The target is ribonucleotide-diphosphate reductase subunit beta from Pseudomonas.

Target sequence: TVDTDKELLRNLVAYYCVLEGIFFYCGFTQILSMGRRNKMTGVAEQFQYILRDESMHLNFGIDVINQIKIENPHLWDAEMKEEATQMILQGTQLEIEYARDTMPRGVLGMNAAMMEDYLKFIANRRLSQIGLKEEYPGTTNPFPWMSEIMDLKKEKNFFETRVIEYQTGGAIPVDERDHGLEEREELL

Starting minibinder: MTKEKARRRAIQKISFMIEILEELEDDDDDDDDDDDDDDSDLIEYLIYYLRNQLEYYLEFIDEVF

Folding the sequences together gives this model.
Amino acid sequence: TVDTDKELLRNLVAYYCVLEGIFFYCGFTQILSMGRRNKMTGVAEQFQYILRDESMHLNFGIDVINQIKIENPHLWDAEMKEEATQMILQGTQLEIEYARDTMPRGVLGMNAAMMEDYLKFIANRRLSQIGLKEEYPGTTNPFPWMSEIMDLKKEKNFFETRVIEYQTGGAIPVDERDHGLEEREELL
Amino acid sequence: MTKEKARRRAIQKISFMIEILEELEDDDDDDDDDDDDDDSDLIEYLIYYLRNQLEYYLEFIDEVF
């Protein structure tokens, strides 16, 4: 029925846009940030591959959501849009508060304020990916290298061929110049 | 996507991440050194961070699904 179909669409948004698209990225961000500072570089290399796999799952989920919207516009009404928006904001706020509680205790190169900025940035991205209004105006991405890492799934794996240079940062672009194009690749 | 499947996937993904971190923690010998290269304090923090996050994720799933 329409109610059952709306329930399914709402659950897809919660799972893909919030759980997969926001929650899991917090841990990745911390681990990969440490690898860029030459801490735990073997772990960071493994999590690079995991993040790329997660990005594929997220993009497929978003594509499914958007296709359902196209084929069933009556399901994507004002009530559903509001519920989807609130789920994304609820998950974002939950993670912001968690970062404030846990990160002031000395994670090198990472603090709760940076994580809050990133969470607002990624929340805006999840909102826009499913056709909703961005809710955190003026937010910038403090970790543009996250997008660069995810884009590498369509190119050769620089980390496997450059393990030694990975420890020095030579295999991952340290410049923030490339994030615009790579952000488009995440939307696949 | 059902509540049960979403819960299982969250548990599987977080557990897999923790297993990777735990493998690196086991490489450290007792009384070797406290050099930054071991990163044991950071690994322990990340494992703690992920375990507590999983509880929050499951509560979110139970509330929303």
């Amino acid at each position: 029925t329409v109610d059952t179909d709306k329930e399914l669409l709402r659950n897809l948004v919660a799972y893909y846009c919030v759980l997969e698209g926001i929650f899991f990225y917090c841990g990745f961000t911390q681990i990969l940030s440490m690898g860029r500072r030459n801490k735990m570089t073997g772990v960071a290399e493994q999590f690079q591959y995991i993040l790329r796999d997660e990005s594929m799952h997220l993009n497929f989920g978003i594509d499914v959501i958007n296709q359902i919207k196209i084929e069933n516009p009556h399901l994507w009404d004002a009530e559903m849009k509001e519920e989807a928006t609130q789920m994304i904001l609820q998950g974002t706020q939950l993670e912001i508060e968690y970062a404030r509680d846990t990160m002031p205790r000395g994670v090198l190169g990472m603090n709760a304020a940076m994580m809050e900025d990133y969470l607002k940035f990624i929340a805006n991205r999840r909102l826009s990916q499913i056709g909703l209004k961005e809710e955190y105006p003026g937010t910038t991405n403090p970790f543009p290298w996250m997008s660069e890492i995810m884009d590498l799934k369509k190119e050769k794996n620089f980390f496997e061929t450059r393990v030694i240079e990975y420890q020095t940062g030579g295999a991952i672009p340290v410049d923030e110049r490339d994030h615009g194009l790579e952000e488009r690749e995440e939307l696949l | 996507m059902t509540k049960e499947k979403a819960r299982r996937r969250a548990i599987q993904k977080i557990s897999f991440m923790i297993e990777i971190l735990e493998e690196l923690e086991d490489d450290d010998d007792d009384d070797d050194d406290d050099d930054d290269d071991d990163d044991s304090d950071l690994i322990e923090y990340l494992i703690y961070y992920l375990r507590n996050q999983l509880e929050y994720y499951l509560e979110f799933i139970d509330e929303v699904f």

All structures here are computed, and every statement about binding comes from a prediction, not a measurement.

What happens when the binder's second helix receives the mutation Y49F? Predicted binding is reduced, and the starting design remains the incumbent. Y49 lies against target Q30 and Y98 and hydrogen-bonds to Q30. Phenylalanine keeps the ring but lacks the hydroxyl, which suggests that the hydroxyl helps in this design. The mutant cannot be placed reliably on the target, so its contacts cannot confirm this.

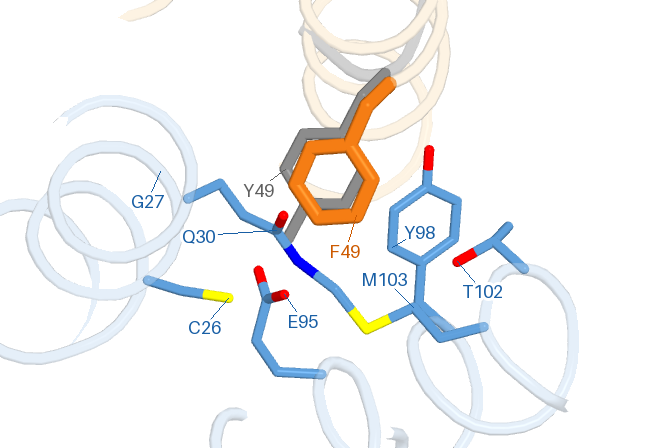
Y49F near target Q30, Y98 and M103, with the old side chain gray, the new one orange and target residues blue. Only one of the repeated predictions is pictured each time, with dashes for its possible hydrogen bonds; the text counts only contacts that most of the models share.

How does K13Y, in the binder's first helix, fare? Predicted binding is essentially unchanged, and the mutation is not kept. Lysine forms salt bridges with target E20 and E54. Tyrosine gives these up, resting against target F24 and F28 and hydrogen-bonding to the F24 backbone. Binder R9 now pairs with E54, so the new contacts may offset the lost ones.

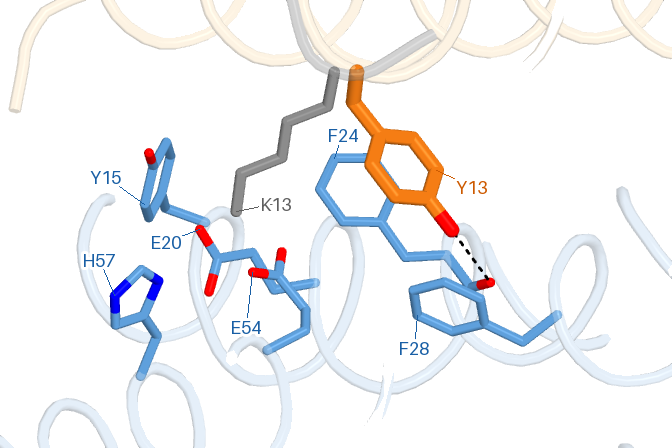
K13Y with target E20, F24, F28 and E54.

What does Q53V do in the second helix? The modelled interaction gets weaker, so the incumbent stays. Glutamine hydrogen-bonds to target E95 and touches Y98, while the valine design yields no trustworthy arrangement to inspect. Valine is short and branches close to the backbone, so it may reach the target poorly or sit less comfortably in the helix.

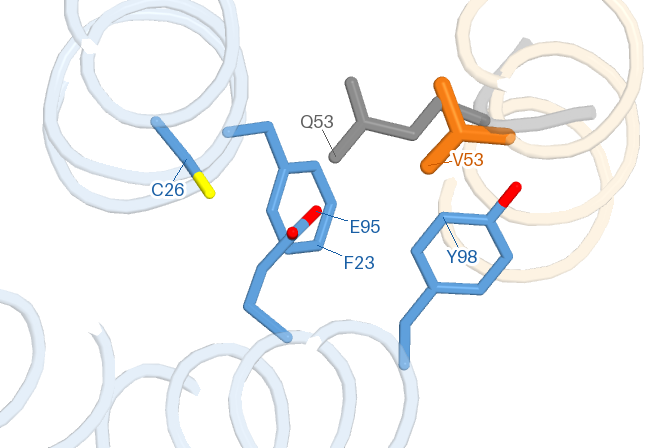
Q53V with target F23, C26, E95 and Y98.

And Y56R, a turn further along that helix? It brings a predicted gain and becomes the incumbent. Tyrosine leans against target L94 and Y98. Arginine preserves both contacts, as its long aliphatic stem allows, and adds a hydrogen bond to the L94 backbone. Its positive charge may also suit the neighbouring E95, although binder Y57 loses its hydrogen bond to that glutamate.

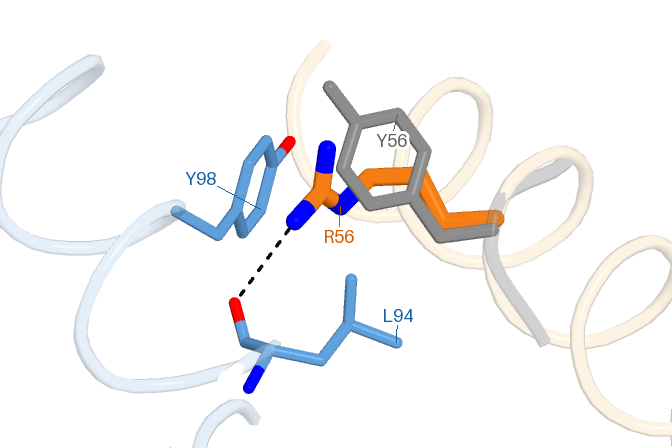
Y56R with target L94 and Y98.

What follows from combining L24E in the first helix with D39R in the second? Predicted binding holds level, and neither is adopted. Glutamate touches target V43 just as leucine does. D39 only grazes target K39 and M40 in the incumbent, and arginine settles against M40. That such large changes in charge have so little net effect suggests that these are tolerant positions.

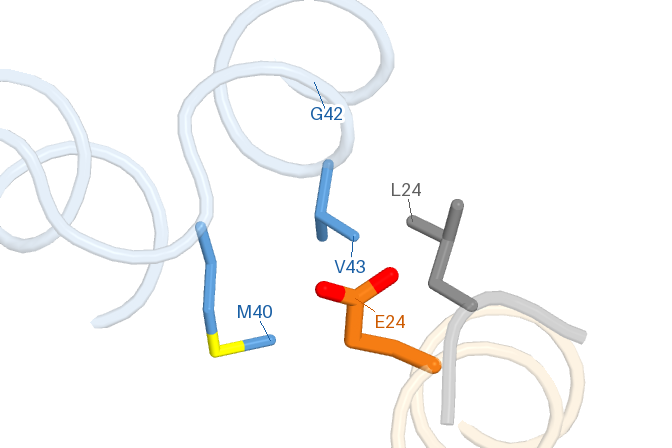
L24E with target M40, G42 and V43.

How does the design respond to M17S in the first helix together with F65L at the C-terminus? The predicted loss is large, and the pair is dropped. M17 lies against target F28 and F47, and F65 against N11 and A14. The mutant has no dependable modelled position. Serine cannot supply methionine's hydrophobic bulk between aromatic rings, which makes it a plausible cause, but this step cannot separate the mutations.

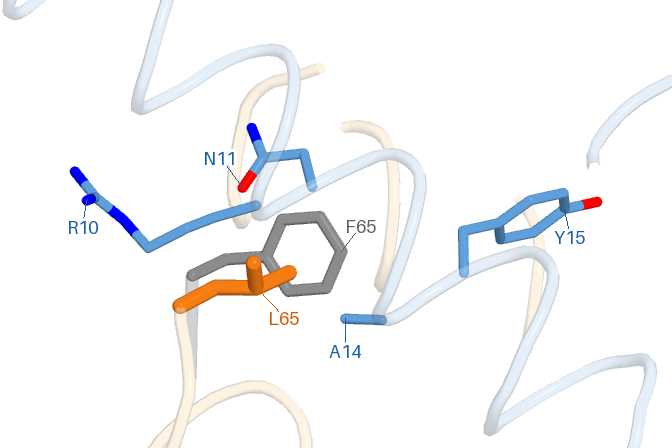
F65L with target R10, N11, A14 and Y15.

What about I43V and Y57M, both in the second helix? The modelled interaction gets much stronger, and both join Y56R in the new incumbent. Valine retains isoleucine's contact with target M40. Methionine covers target L19, F23 and F24 as tyrosine does, but gives up the hydrogen bond to the F23 backbone, which binder Q53 takes over. Binder Y49 loses its hydrogen bond to Q30 and gains contact with M103, so that bond is evidently dispensable here. A flexible side chain may fit the hydrophobic patch better than a rigid ring, though neither mutation is tested alone.

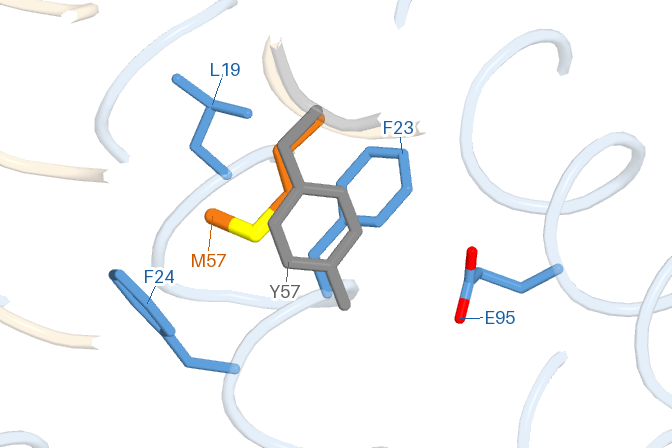
Y57M with target L19, F23, F24 and E95.

What is the effect of F60Y, near the end of the second helix? The design ranks about the same and is set aside. Phenylalanine nestles among target A14, V18, L19, F23, Q90 and G91. Tyrosine holds only A14, V18 and L19, and binder E63 loses its hydrogen bond to Q90. This largely nonpolar site seems to tolerate the hydroxyl without rewarding it.

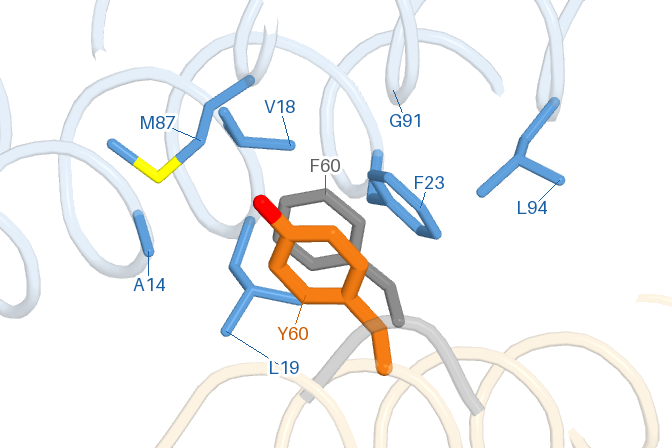
F60Y with target A14, V18, L19, F23 and G91.

Where does L24V leave the design? Predicted binding is unchanged, as is the incumbent. Valine reaches the same target residues as leucine, M40 and V43. Together with the earlier glutamate, this suggests that binder position 24 demands no particular side chain.

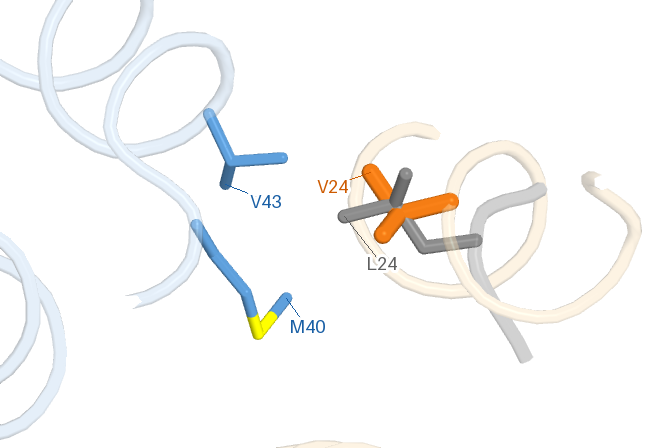
L24V with target M40 and V43.

What comes of D29E, in the binder's acidic loop, paired with Y48S in the second helix? There is neither a predicted gain nor a loss, and neither mutation is carried forward. Position 29 makes no lasting contact as either acid. Y48 only brushes target Y98, and serine stays clear of it. Both positions appear to lie outside the working interface.

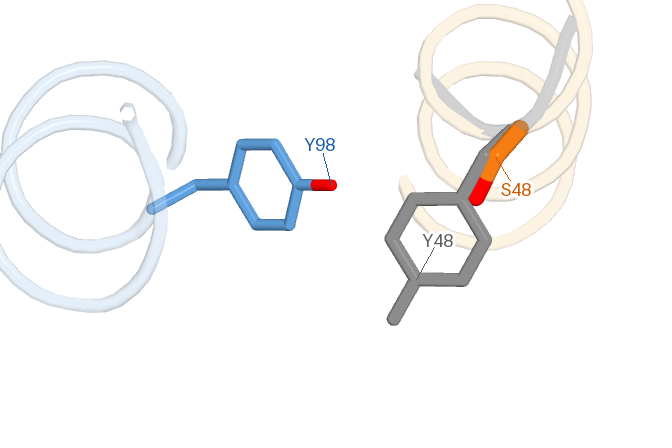
Y48S with target Y98.

How do Q12E and I14S play out in the first helix? The modelled interaction is about as strong as before, so the incumbent stands. Position 12 has no persistent partner either way. Shrinking I14 to serine nearly removes its contact with target F24, but binder M17 now reaches that ring and may compensate.

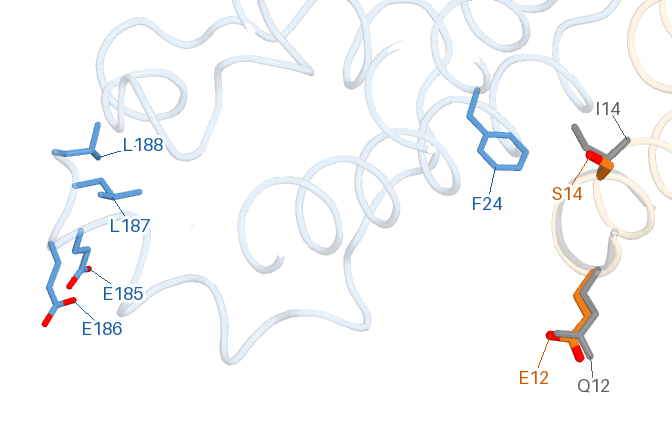
Q12E and I14S with target F24 and the C-terminal residues E185 to L188.

What does A6E, early in the first helix, do to the design? It ranks far worse and is discarded. Alanine makes only glancing contact with target Y15 and L19. Glutamate presses against Y15, and binder Y49 loses touch with M103, but that loss also occurs in neutral steps. The contacts do not explain so large an effect. One possibility is that a bigger, charged side chain is costly beside this hydrophobic surface.

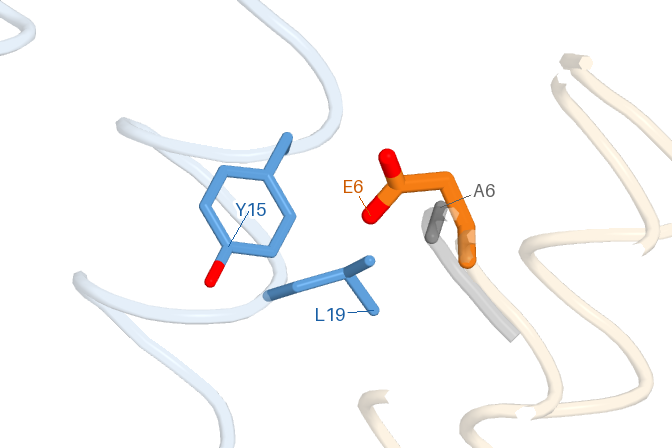
A6E with target Y15 and L19.

Does the ranking move with I14L in the first helix and V64I at the end of the second? Predicted binding is reduced, and the incumbent is retained. Leucine still meets target F24, and isoleucine keeps both the contact with M87 and the backbone hydrogen bond to R10. Elsewhere, binder M1 loses its backbone hydrogen bond to N11, and F60 loses contact with A14. The altered shapes may nudge the binder's ends out of place, but neither mutation can be singled out.

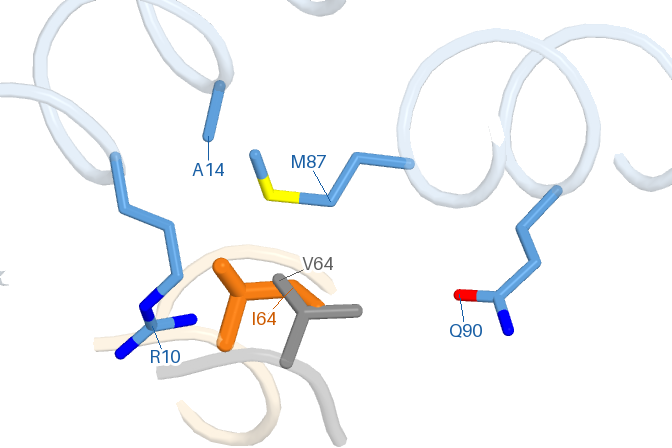
V64I with target R10, A14, M87 and Q90.

What results from R9I in the first helix alongside F65M? Predicted binding stays about where it was, and the pair is not kept. Isoleucine rests on target Y15 as arginine does, and methionine takes phenylalanine's place against N11 and A14. These contacts seem to require neither the charge nor the ring.

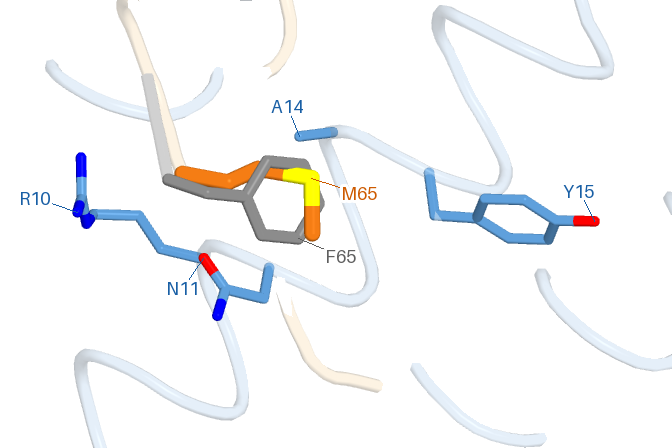
F65M with target R10, N11, A14 and Y15.

What happens with F16R in the first helix and M57K in the second? The modelled interaction gets much weaker, and both are rejected. F16 lies against target I50, whereas arginine merely skims Q46. Lysine keeps methionine's contacts with L19, F23 and F24 and hydrogen-bonds to the F23 backbone, but brings a charge into a hydrophobic patch. Binder R56 also loses the salt bridge it makes with E95 in the incumbent. Burying the lysine is probably costly, though F16R may contribute too.

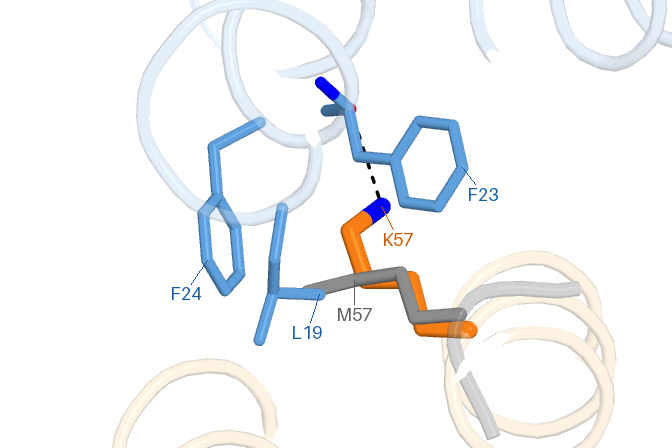
M57K with target L19, F23 and F24.

How does Q53L fare in the second helix? Predicted binding is improved, making this the incumbent. Glutamine touches target F23 and hydrogen-bonds to its backbone and to E95. Leucine keeps only the nonpolar contact with F23, while binder R56 now also lies against E95. Glutamine's hydrogen bonds are therefore not essential here. Leucine's longer reach and better helix propensity may explain why it differs from valine, although valine was tried in the starting design, before the neighbouring mutations.

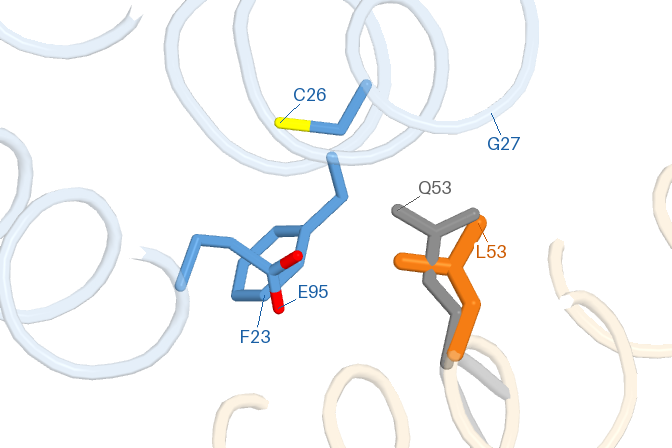
Q53L with target F23, C26, G27 and E95.

The best design carries I43V, Q53L, Y56R and Y57M. It ranks far better than the start, and its interface is predicted with confidence.

Final sequence: MTKEKARRRAIQKISFMIEILEELEDDDDDDDDDDDDDDSDLVEYLIYYLRNLLERMLEFIDEVF

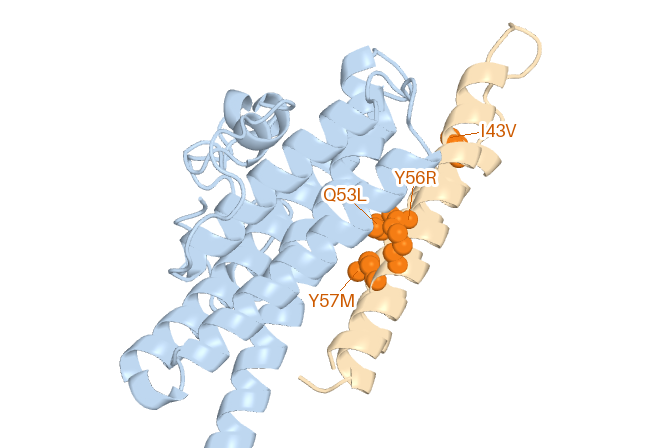
The whole final complex, with the target pale blue, the binder pale orange and the side chains that differ from the start as orange spheres.

For this target, the predictions favor a mostly hydrophobic face with polar contacts around it. On the binder's second helix, they favor leucine at 53 against target F23, methionine at 57 over L19, F23 and F24, and an aromatic ring at 60 beside A14 and V18. Arginine at 56 lies along target L94 and Y98 while pairing with E95, and tyrosine at 49 is worth keeping beside Q30 and Y98. On the first helix, the models support a small residue at 6 and, less directly, a long hydrophobic one at 17 against target F28 and F47. Position 13 accepts either lysine or tyrosine, and positions 9, 12, 24, 29, 39 and 48 look permissive.

The predictions argue against glutamate at binder position 6 and, at least in the starting design, against phenylalanine at 49 and valine at 53. They also disfavor the pairs M17S with F65L, I14L with V64I, and F16R with M57K, with the blame inside each pair unresolved. Across these steps, a well-fitted nonpolar side chain near target F23 appears to matter more than keeping every hydrogen bond.